# Refining an antibody Fv against a DUF3297 family protein

The target is a DUF3297 family protein from unclassified Lysobacter.

Target sequence: MTDAMPDRLSNDPRSKFYDEALLDRGIGVRFNGEDRTNIEEYCVSEGWVRVQVGRALDRRGQPMTMKIKGVVEPYLRAPEAE

Starting Fv, numbered sequentially along each chain: VH: EVQLVESGGGLVQPGKSLKLSCEASGFTSNNNDEHWVRQAPGRGLESVAYISSDSSTKKYADAVKGRFTVSRDNAKNLLFLQMNILKSEDTAMYYCARSEDGIWYWGQGTMVTVSS VL: DIQMTQSPSSLPASLGDRVTINCQASQDVDLQLNWYQQKPGKAPKLLIYYVFILRDGVPSRFSGSGSGRDSSFTISSLESEDIGSYYCQQSFISPITFGPGTKLEIK

In silico complex, binder last:
């Protein structure tokens, strides 16, 4: 039973929640009933996502992010369905 | 460019029905949850109906429960509001709304007037 | 459902004034609060999302702040084009809900 999405996943290679193989398969995340394209990290059990906020940058020129609470439903995208 | 366009409003007598439509275009995400919001003349904004992207969850304002039905056709990017047993209190501008990546988009509205 | 309140309901102000509108939710909405401007006969226009992020194209005289249940919206120097109604809205829990609105007028 290895097809379940992990409770927490990050696209930051420095994070211990990074999983390149899973990310390369293509994942989606629904948050409060909406597919989101701007999610950098999620946690299902704690009920949050970390999102990029528009085009904002912090003082180091990195995208600004914020952690927001809600219902998180990660999934694997269908391969080559199109 | 992103657009939401409502249609189907008009003048109707109490007790009659209308069906509103909302067509979405230009969005880059999959079909998201969608909302009907109304505004009576001179009044504030009131959420009327909500439908999840797969139609599995629907919610209604207490004032319209049992009379209004929300539905959607994701293949055609259409959202619907079936309004039965209309009352004068339902007179309002009706908007459809949805978000994409936290940003909320609204149509220009369609006016529904219920008067005898 | 999350109830939203706003104060004041009507706000007469002079050009150049700093104006502030307050919004309170019945429970914590976790920064998932937006501010809209509405002109008569027009759809609401999103100005601020996530409490303090300006929508692209919105003038920098507009700002938002807040935490938990309380949020405020500020115009640093009122201009004539800012006349209209202002609404806060939470998007944390469905159904989305709105404050009752604040009518901003030139006195």
């Amino acid at each position: 039973m290895t097809d379940a999405m992990p409770d927490r996943l990050s696209n930051d290679p420095r994070s211990k929640f990074y999983d390149e193989a899973l990310l390369d398969r293509g994942i989606g995340v629904r948050f409060n009933g909406e597919d989101r394209t701007n999610i950098e990290e999620y946690c299902v059990s704690e009920g949050w996502v970390r999102v990029q906020v528009g085009r904002a940058l912090d003082r180091r020129g990195q995208p600004m992010t914020m952690k927001i609470k809600g219902v998180v439903e990660p999934y694997l995208r269908a391969p080559e369905a199109e | 460019e992103v657009q939401l366009v409502e249609s189907g409003g008009g003048l109707v007598q109490p007790g009659k029905s209308l069906k509103l439509s909302c067509e979405a275009s230009g969005f880059t995400s999959n079909n998201n949850d969608e909302h009907w919001v109304r505004q009576a003349p001179g009044r504030g904004l009131e959420s009327v109906a909500y439908i999840s992207s797969d139609s599995s969850t629907k919610k209604y304002a207490d004032a319209v429960k049992g009379r209004f039905t929300v539905s959607r056709d994701n293949a055609k990017n259409l959202l619907f509001l079936q309004m039965n047993i209309l009352k004068s209190e339902d007179t309002a501008m009706y908007y459809c709304a949805r978000s994409e990546d936290g940003i909320w988009y609204w149509g220009q509205g369609t006016m529904v007037t219920v008067s005898s | 459902d999350i109830q939203m309140t706003q104060s004041p309901s009507s706000l007469p102000a002079s050009l150049g004034d700093r104006v502030t509108i307050n919004c309170q939710a019945s429970q914590d909405v976790d920064l998932q609060l937006n501010w809209y401007q509405q002109k008569p006969g027009k759809a609401p226009k999103l100005l601020i999302y996530y409490v303090f992020i300006l929508r692209d194209g919105v003038p920098s005289r507009f700002s938002g702040s807040g935490s938990g249940r309380d949020s405020s919206f500020t115009i640093s120097s009122l201009e004539s084009e800012d006349i209209g109604s202002y609404y806060c809205q939470q998007s944390f829990i469905s159904p989305i809900t709105f404050g009752p609105g604040t009518k901003l007028e030139i006195k």

All structures and changes in binding described here are computed predictions, unconfirmed by measurement.

## Round 1

What does lysine in place of heavy Asp101 do? Predicted affinity falls. The aspartate, in CDR-H3, hydrogen-bonds to the side chain and backbone of target Thr37 and rests against Asn38. A long, positive lysine probably cannot reproduce those bonds, though the variant has no reliable pose to inspect.

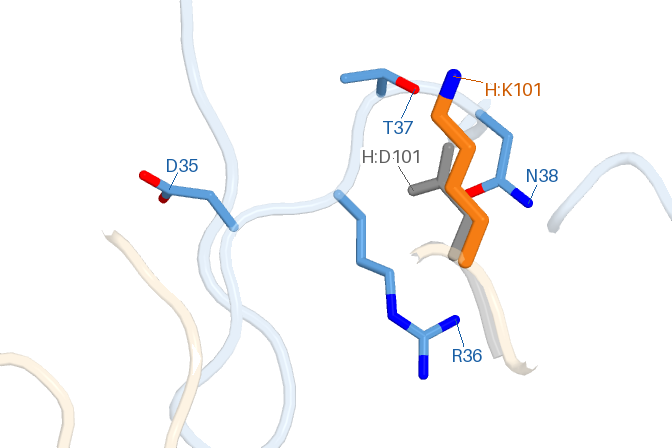
Lysine (orange) in place of heavy Asp101 (gray), overlaid on the earlier pose, with target Asp35 through Asn38 (blue). The close-ups each come from a single predicted structure, whose polar contacts are dashed; the text counts only contacts that most of the models share.

## Round 2

How does tyrosine fare in place of heavy Asn32? It ranks worse than the start. This CDR-H1 asparagine lies against target Glu34 and hydrogen-bonds to the Asp35 backbone. A bulky ring may not fit there, but the variant's placement is uncertain.

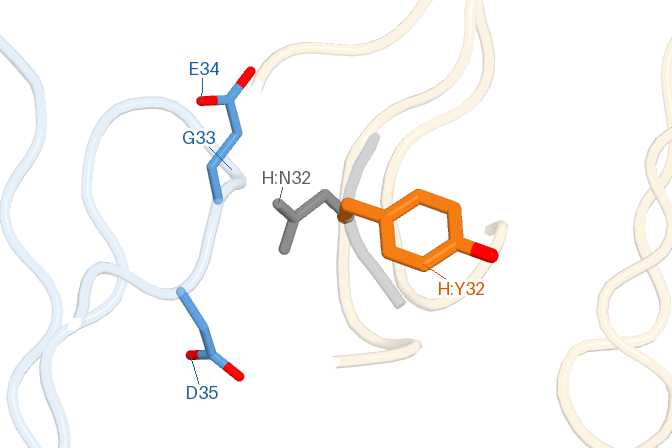
Tyrosine in place of heavy Asn32, overlaid on the earlier pose near target Glu34 and Asp35.

## Round 3

What about asparagine in place of heavy Asp101, with proline in place of light Ile53? Predicted affinity decreases, so the start remains the running best. The original residues contact target Thr37 and Val53, respectively. With two substitutions and no dependable pose, neither can be singled out.

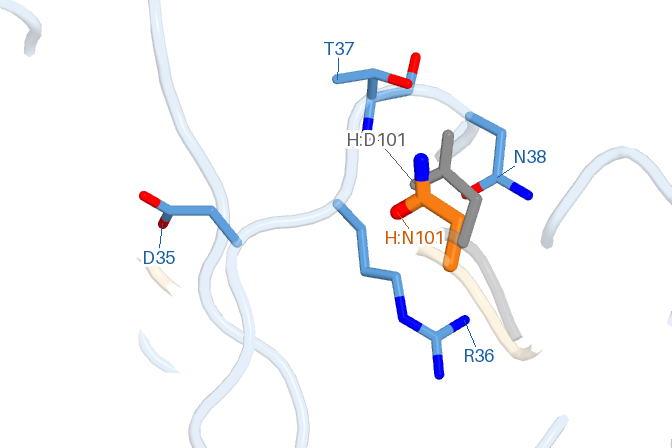
Asparagine in place of heavy Asp101, overlaid on the earlier pose near target Thr37 and Asn38.

## Round 4

What happens with glutamine in place of heavy Ser29, arginine in place of heavy Asn31 and proline in place of light Ile53? Predicted affinity rises, and all three are carried forward.

In CDR-H1, two glancing contacts become closer: the glutamine hydrogen-bonds to the backbone of target Asp35, and the arginine lies against target Arg30 despite their like charges. The CDR-L2 proline keeps isoleucine's contact with target Val53 and adds Met66, both suitably nonpolar. Heavy Asp33 trades its salt bridge with target Arg30 for a backbone hydrogen bond to target Glu34. The credit belongs to the set.

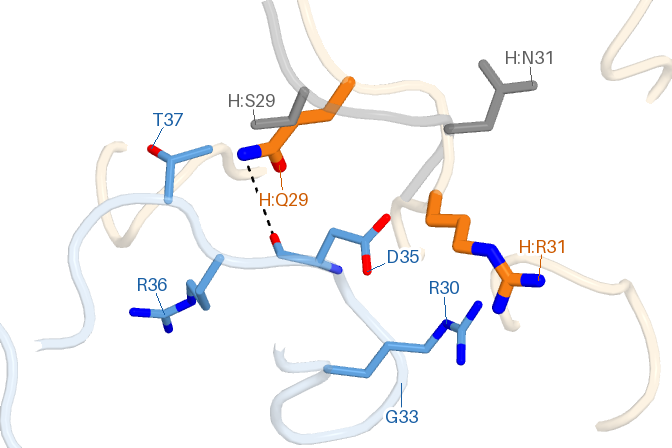
Arginine in place of heavy Asn31 and glutamine in place of heavy Ser29, with target Arg30 and Asp35.

## Round 5

What follows from glycine in place of heavy Asp33 and methionine in place of heavy Glu34? The pair ranks better and becomes the running best.

The aspartate sits near target Glu34, so removing it plausibly relieves repulsion. Glycine only grazes the target, and heavy position 34 makes no steady contact before or after. Nearby, heavy Arg31 gains a salt bridge with target Asp35, and heavy Asn32 settles against target Glu34. Either substitution could be responsible.

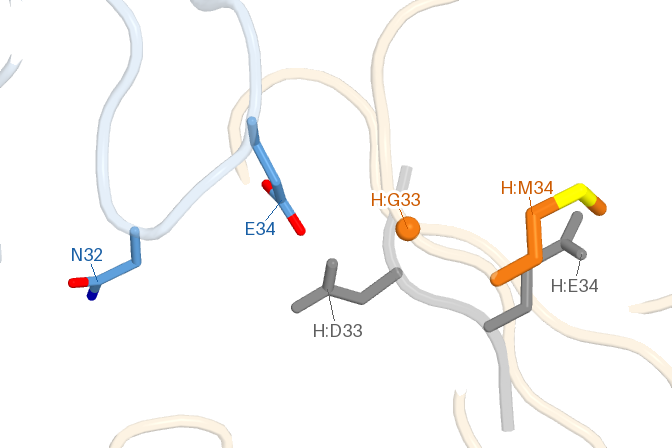
Glycine and methionine in place of heavy Asp33 and Glu34, with target Asn32 and Glu34.

## Round 6

And asparagine in place of heavy Asp101 on its own? Predicted affinity falls sharply. The asparagine bonds to target Asn38 and Gly54 instead of Thr37, while heavy Arg31 loses its salt bridge with target Asp35. The new bonds apparently fail to compensate.

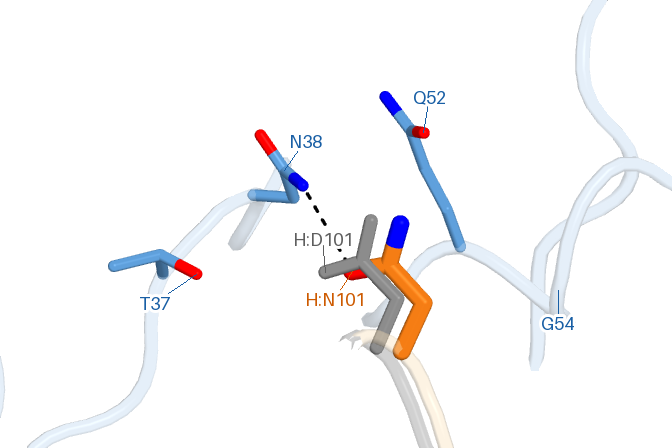
Asparagine in place of heavy Asp101, with the old binder overlaid on the new pose near target Thr37, Asn38 and Gly54.

## Round 7

What comes of glutamine in place of heavy Ser53, leucine in place of light Gln32 and serine in place of light Tyr49? The variant comes out behind in the prediction. These positions lose their respective hydrogen bonds to target Arg30 and the backbones of Lys69 and Gly54. The pose changes too, with the new glutamine meeting target Asp35 and Tyr75, so no single cause stands out.

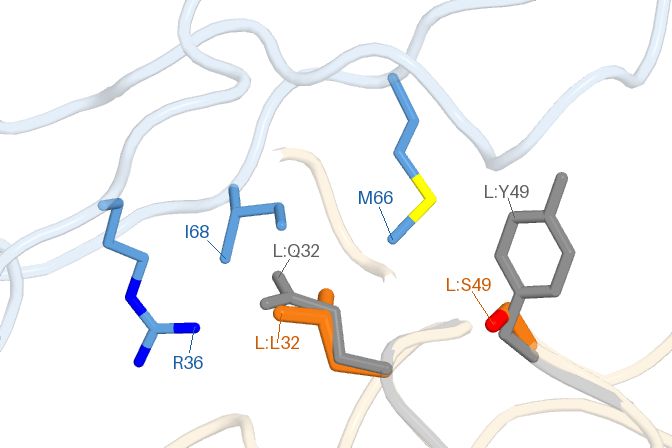
Leucine and serine in place of light Gln32 and Tyr49, with the old binder overlaid on the new pose near target Arg36, Met66 and Ile68.

## Round 8

How does glutamate do in place of light Tyr50? Predicted affinity increases, and the substitution is kept. The CDR-L2 tyrosine hydrogen-bonds to target Arg36 and covers Val53, Met66 and Ile68. Glutamate still touches Ile68 and forms a salt bridge with Arg36. That charge pairing seems to outweigh the reduced packing, including light Phe52's lost contact with target Met66.

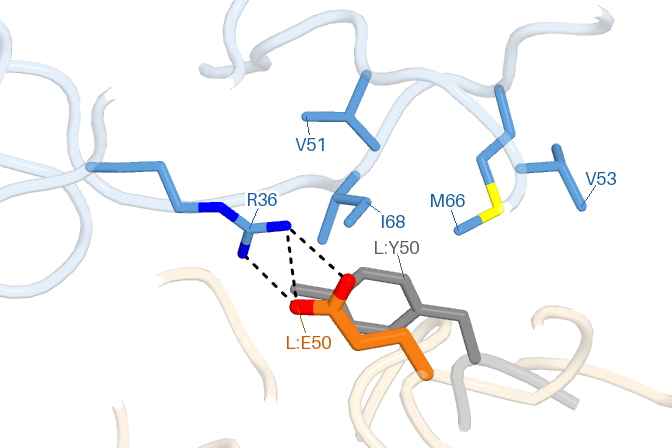
Glutamate in place of light Tyr50, with target Arg36, Val53, Met66 and Ile68.

## Round 9

What about arginine in place of heavy Ser53, glycine in place of heavy Ser99 and serine in place of light Leu31? This design ranks far worse. Heavy Ser99's hydrogen bond to target Glu34 disappears, as does light Leu31's packing against target Met66. The Fv docks differently, with the arginine pairing with target Glu40, which suggests the original fit is disrupted.

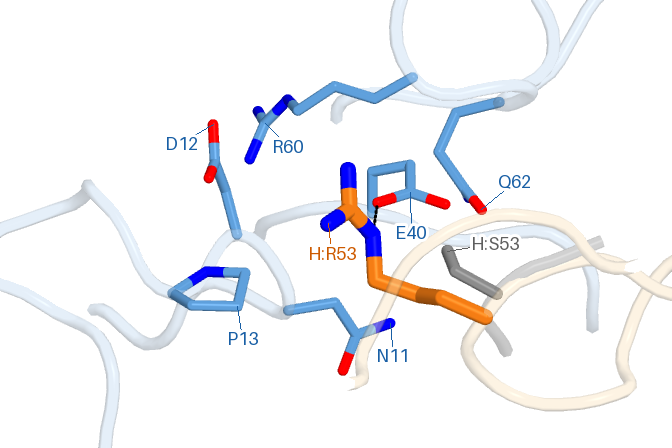
Arginine in place of heavy Ser53, with the old binder overlaid on the new pose near target Glu40, Arg60 and Gln62.

## Round 10

What does asparagine in place of heavy Asp101 do in the present running best? Predicted affinity is about unchanged, and the aspartate stays. The similarly shaped amide keeps both hydrogen bonds to target Thr37, so charge appears dispensable here. Only light Glu50 distinguishes this variant from that of round 6, and its salt bridge may help hold the pose.

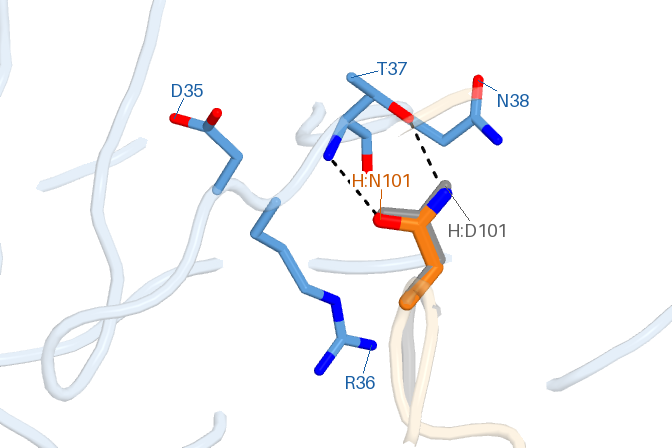
Asparagine in place of heavy Asp101, with target Thr37 and Asn38.

## Round 11

What results from lysine in place of heavy Ser53, glutamate in place of light Asp30 and tyrosine in place of light Leu31? Predicted affinity decreases steeply. The lysine brings positive charge near target Arg30, and heavy Arg31 loses its salt bridge. In CDR-L1, the glutamate drops the hydrogen bond to the backbone of target Lys69, and the tyrosine gives up the contact with target Met66. Any of these could contribute.

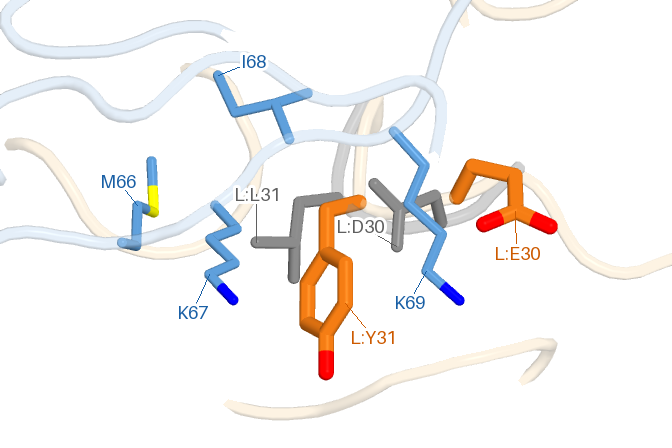
Glutamate and tyrosine in place of light Asp30 and Leu31, with target Met66 through Lys69.

## Round 12

How about glutamine in place of heavy Glu100? It ranks about level and is not kept. Neither side chain makes a lasting contact from this CDR-H3 position, which probably explains why the charge matters little.

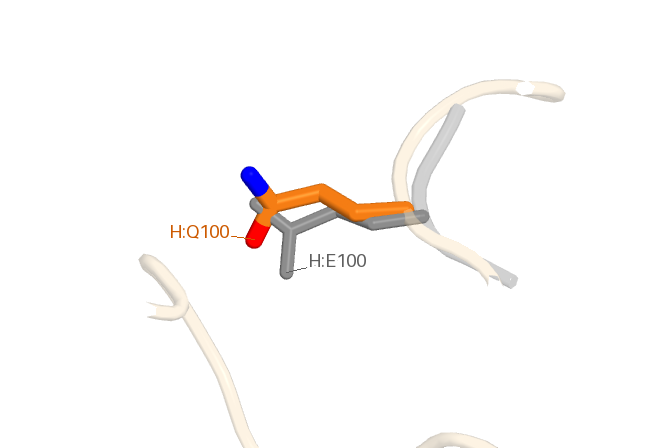
Glutamine in place of heavy Glu100, with no target residue near enough to draw.

## Round 13

What if asparagine in place of heavy Asp101 comes with leucine in place of light Phe92 and threonine in place of light Ile93? The trio comes out ahead in the prediction and becomes the running best.

The asparagine preserves both bonds to target Thr37, while the two CDR-L3 positions hardly touch the target before or after. Elsewhere, heavy Asn32 switches its hydrogen bond from target Asp35 to Glu34, and light Phe52 regains target Met66. Since the asparagine alone is neutral in round 10, the light substitutions probably contribute, though their own contacts do not explain how.

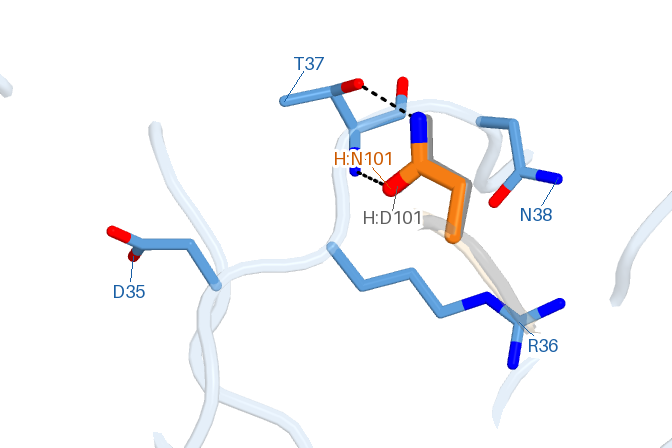
Asparagine in place of heavy Asp101, with target Asp35 through Asn38.

## Round 14

What happens with lysine in place of heavy Asn32, tyrosine in place of heavy Gly33 and tyrosine in place of light Asp30? Predicted affinity falls a long way. The two original heavy residues hydrogen-bond to target Glu34, and the aspartate to the backbone of target Lys69. Larger side chains may crowd these close contacts, but no trustworthy pose confirms it.

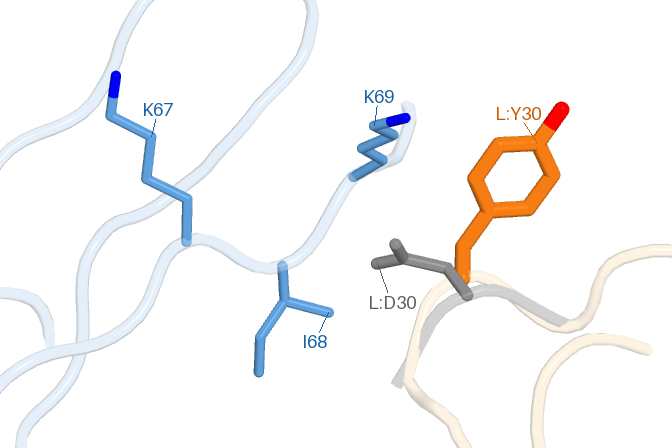
Tyrosine in place of light Asp30, overlaid on the earlier pose near target Lys67 through Lys69.

## Round 15

How does glutamine fare in place of light Tyr49? It ranks worse. This framework tyrosine only brushes target Gly54, and glutamine only brushes target Arg36. Heavy Arg31 loses its packing against target Arg30, but the local contacts offer little explanation.

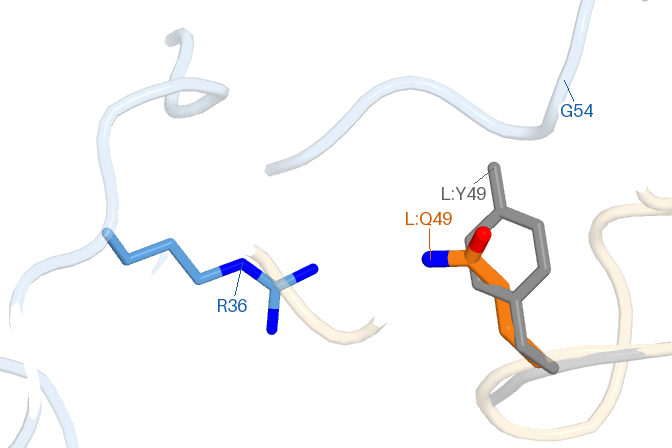
Glutamine in place of light Tyr49, with target Arg36 and Gly54.

## Round 16

What about lysine in place of light Tyr49, isoleucine in place of light Glu50 and leucine in place of light Phe52? The variant comes out far behind in the prediction. Isoleucine cannot form glutamate's salt bridge with target Arg36, lysine may repel that arginine, and the ring that meets target Met66 is gone. Without a reliable pose, these causes remain tentative.

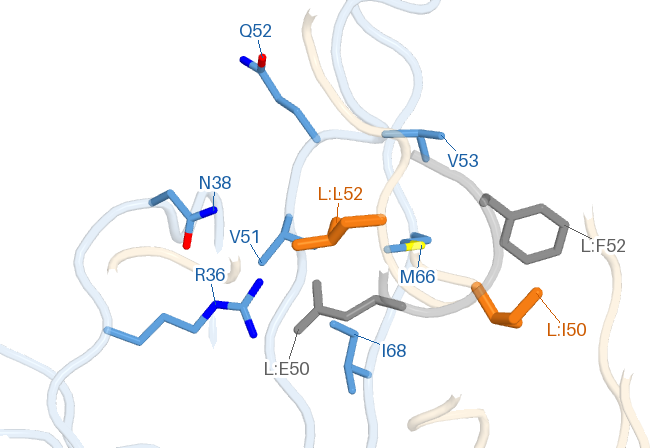
Isoleucine and leucine in place of light Glu50 and Phe52, overlaid on the earlier pose near target Arg36, Met66 and Ile68.

## What the target wants from a binder

The best design overall comes from round 13. It ranks far better than the start, and its interface is predicted with confidence.

Final sequence: VH: EVQLVESGGGLVQPGKSLKLSCEASGFTQNRNGMHWVRQAPGRGLESVAYISSDSSTKKYADAVKGRFTVSRDNAKNLLFLQMNILKSEDTAMYYCARSENGIWYWGQGTMVTVSS VL: DIQMTQSPSSLPASLGDRVTINCQASQDVDLQLNWYQQKPGKAPKLLIYEVFPLRDGVPSRFSGSGSGRDSSFTISSLESEDIGSYYCQQSLTSPITFGPGTKLEIK

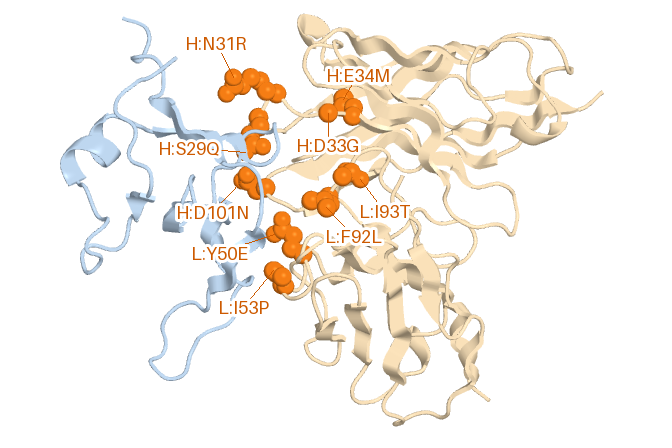
The final complex, with the target pale blue, the binder pale orange and side chains that differ from the start as orange spheres.

On the heavy chain, the predictions favor polar partners for the target's loop: Arg31 pairing with target Asp35, compact Asn32 and Gly33 bonding to target Glu34, and aspartate or asparagine at position 101, provided both bonds to target Thr37 survive.

On the light chain, they favor acidic residues facing the target's arginines. Light Glu50 opposite target Arg36 has the clearest support, while light Asp56 opposite target Arg55 is present but never varied. Nonpolar light Leu31, Phe52 and Pro53 cover the patch around target Met66 and Val53, and light Asp30 bonds to the backbone of target Lys69.

The predictions disfavor lysine at heavy 101, tyrosine at heavy 32 and glutamine at light 49. Less certainly, because those substitutions come in groups, they also disfavor acidic or bulky residues at heavy 33, long side chains at heavy 53 and giving up the salt bridge to target Arg36.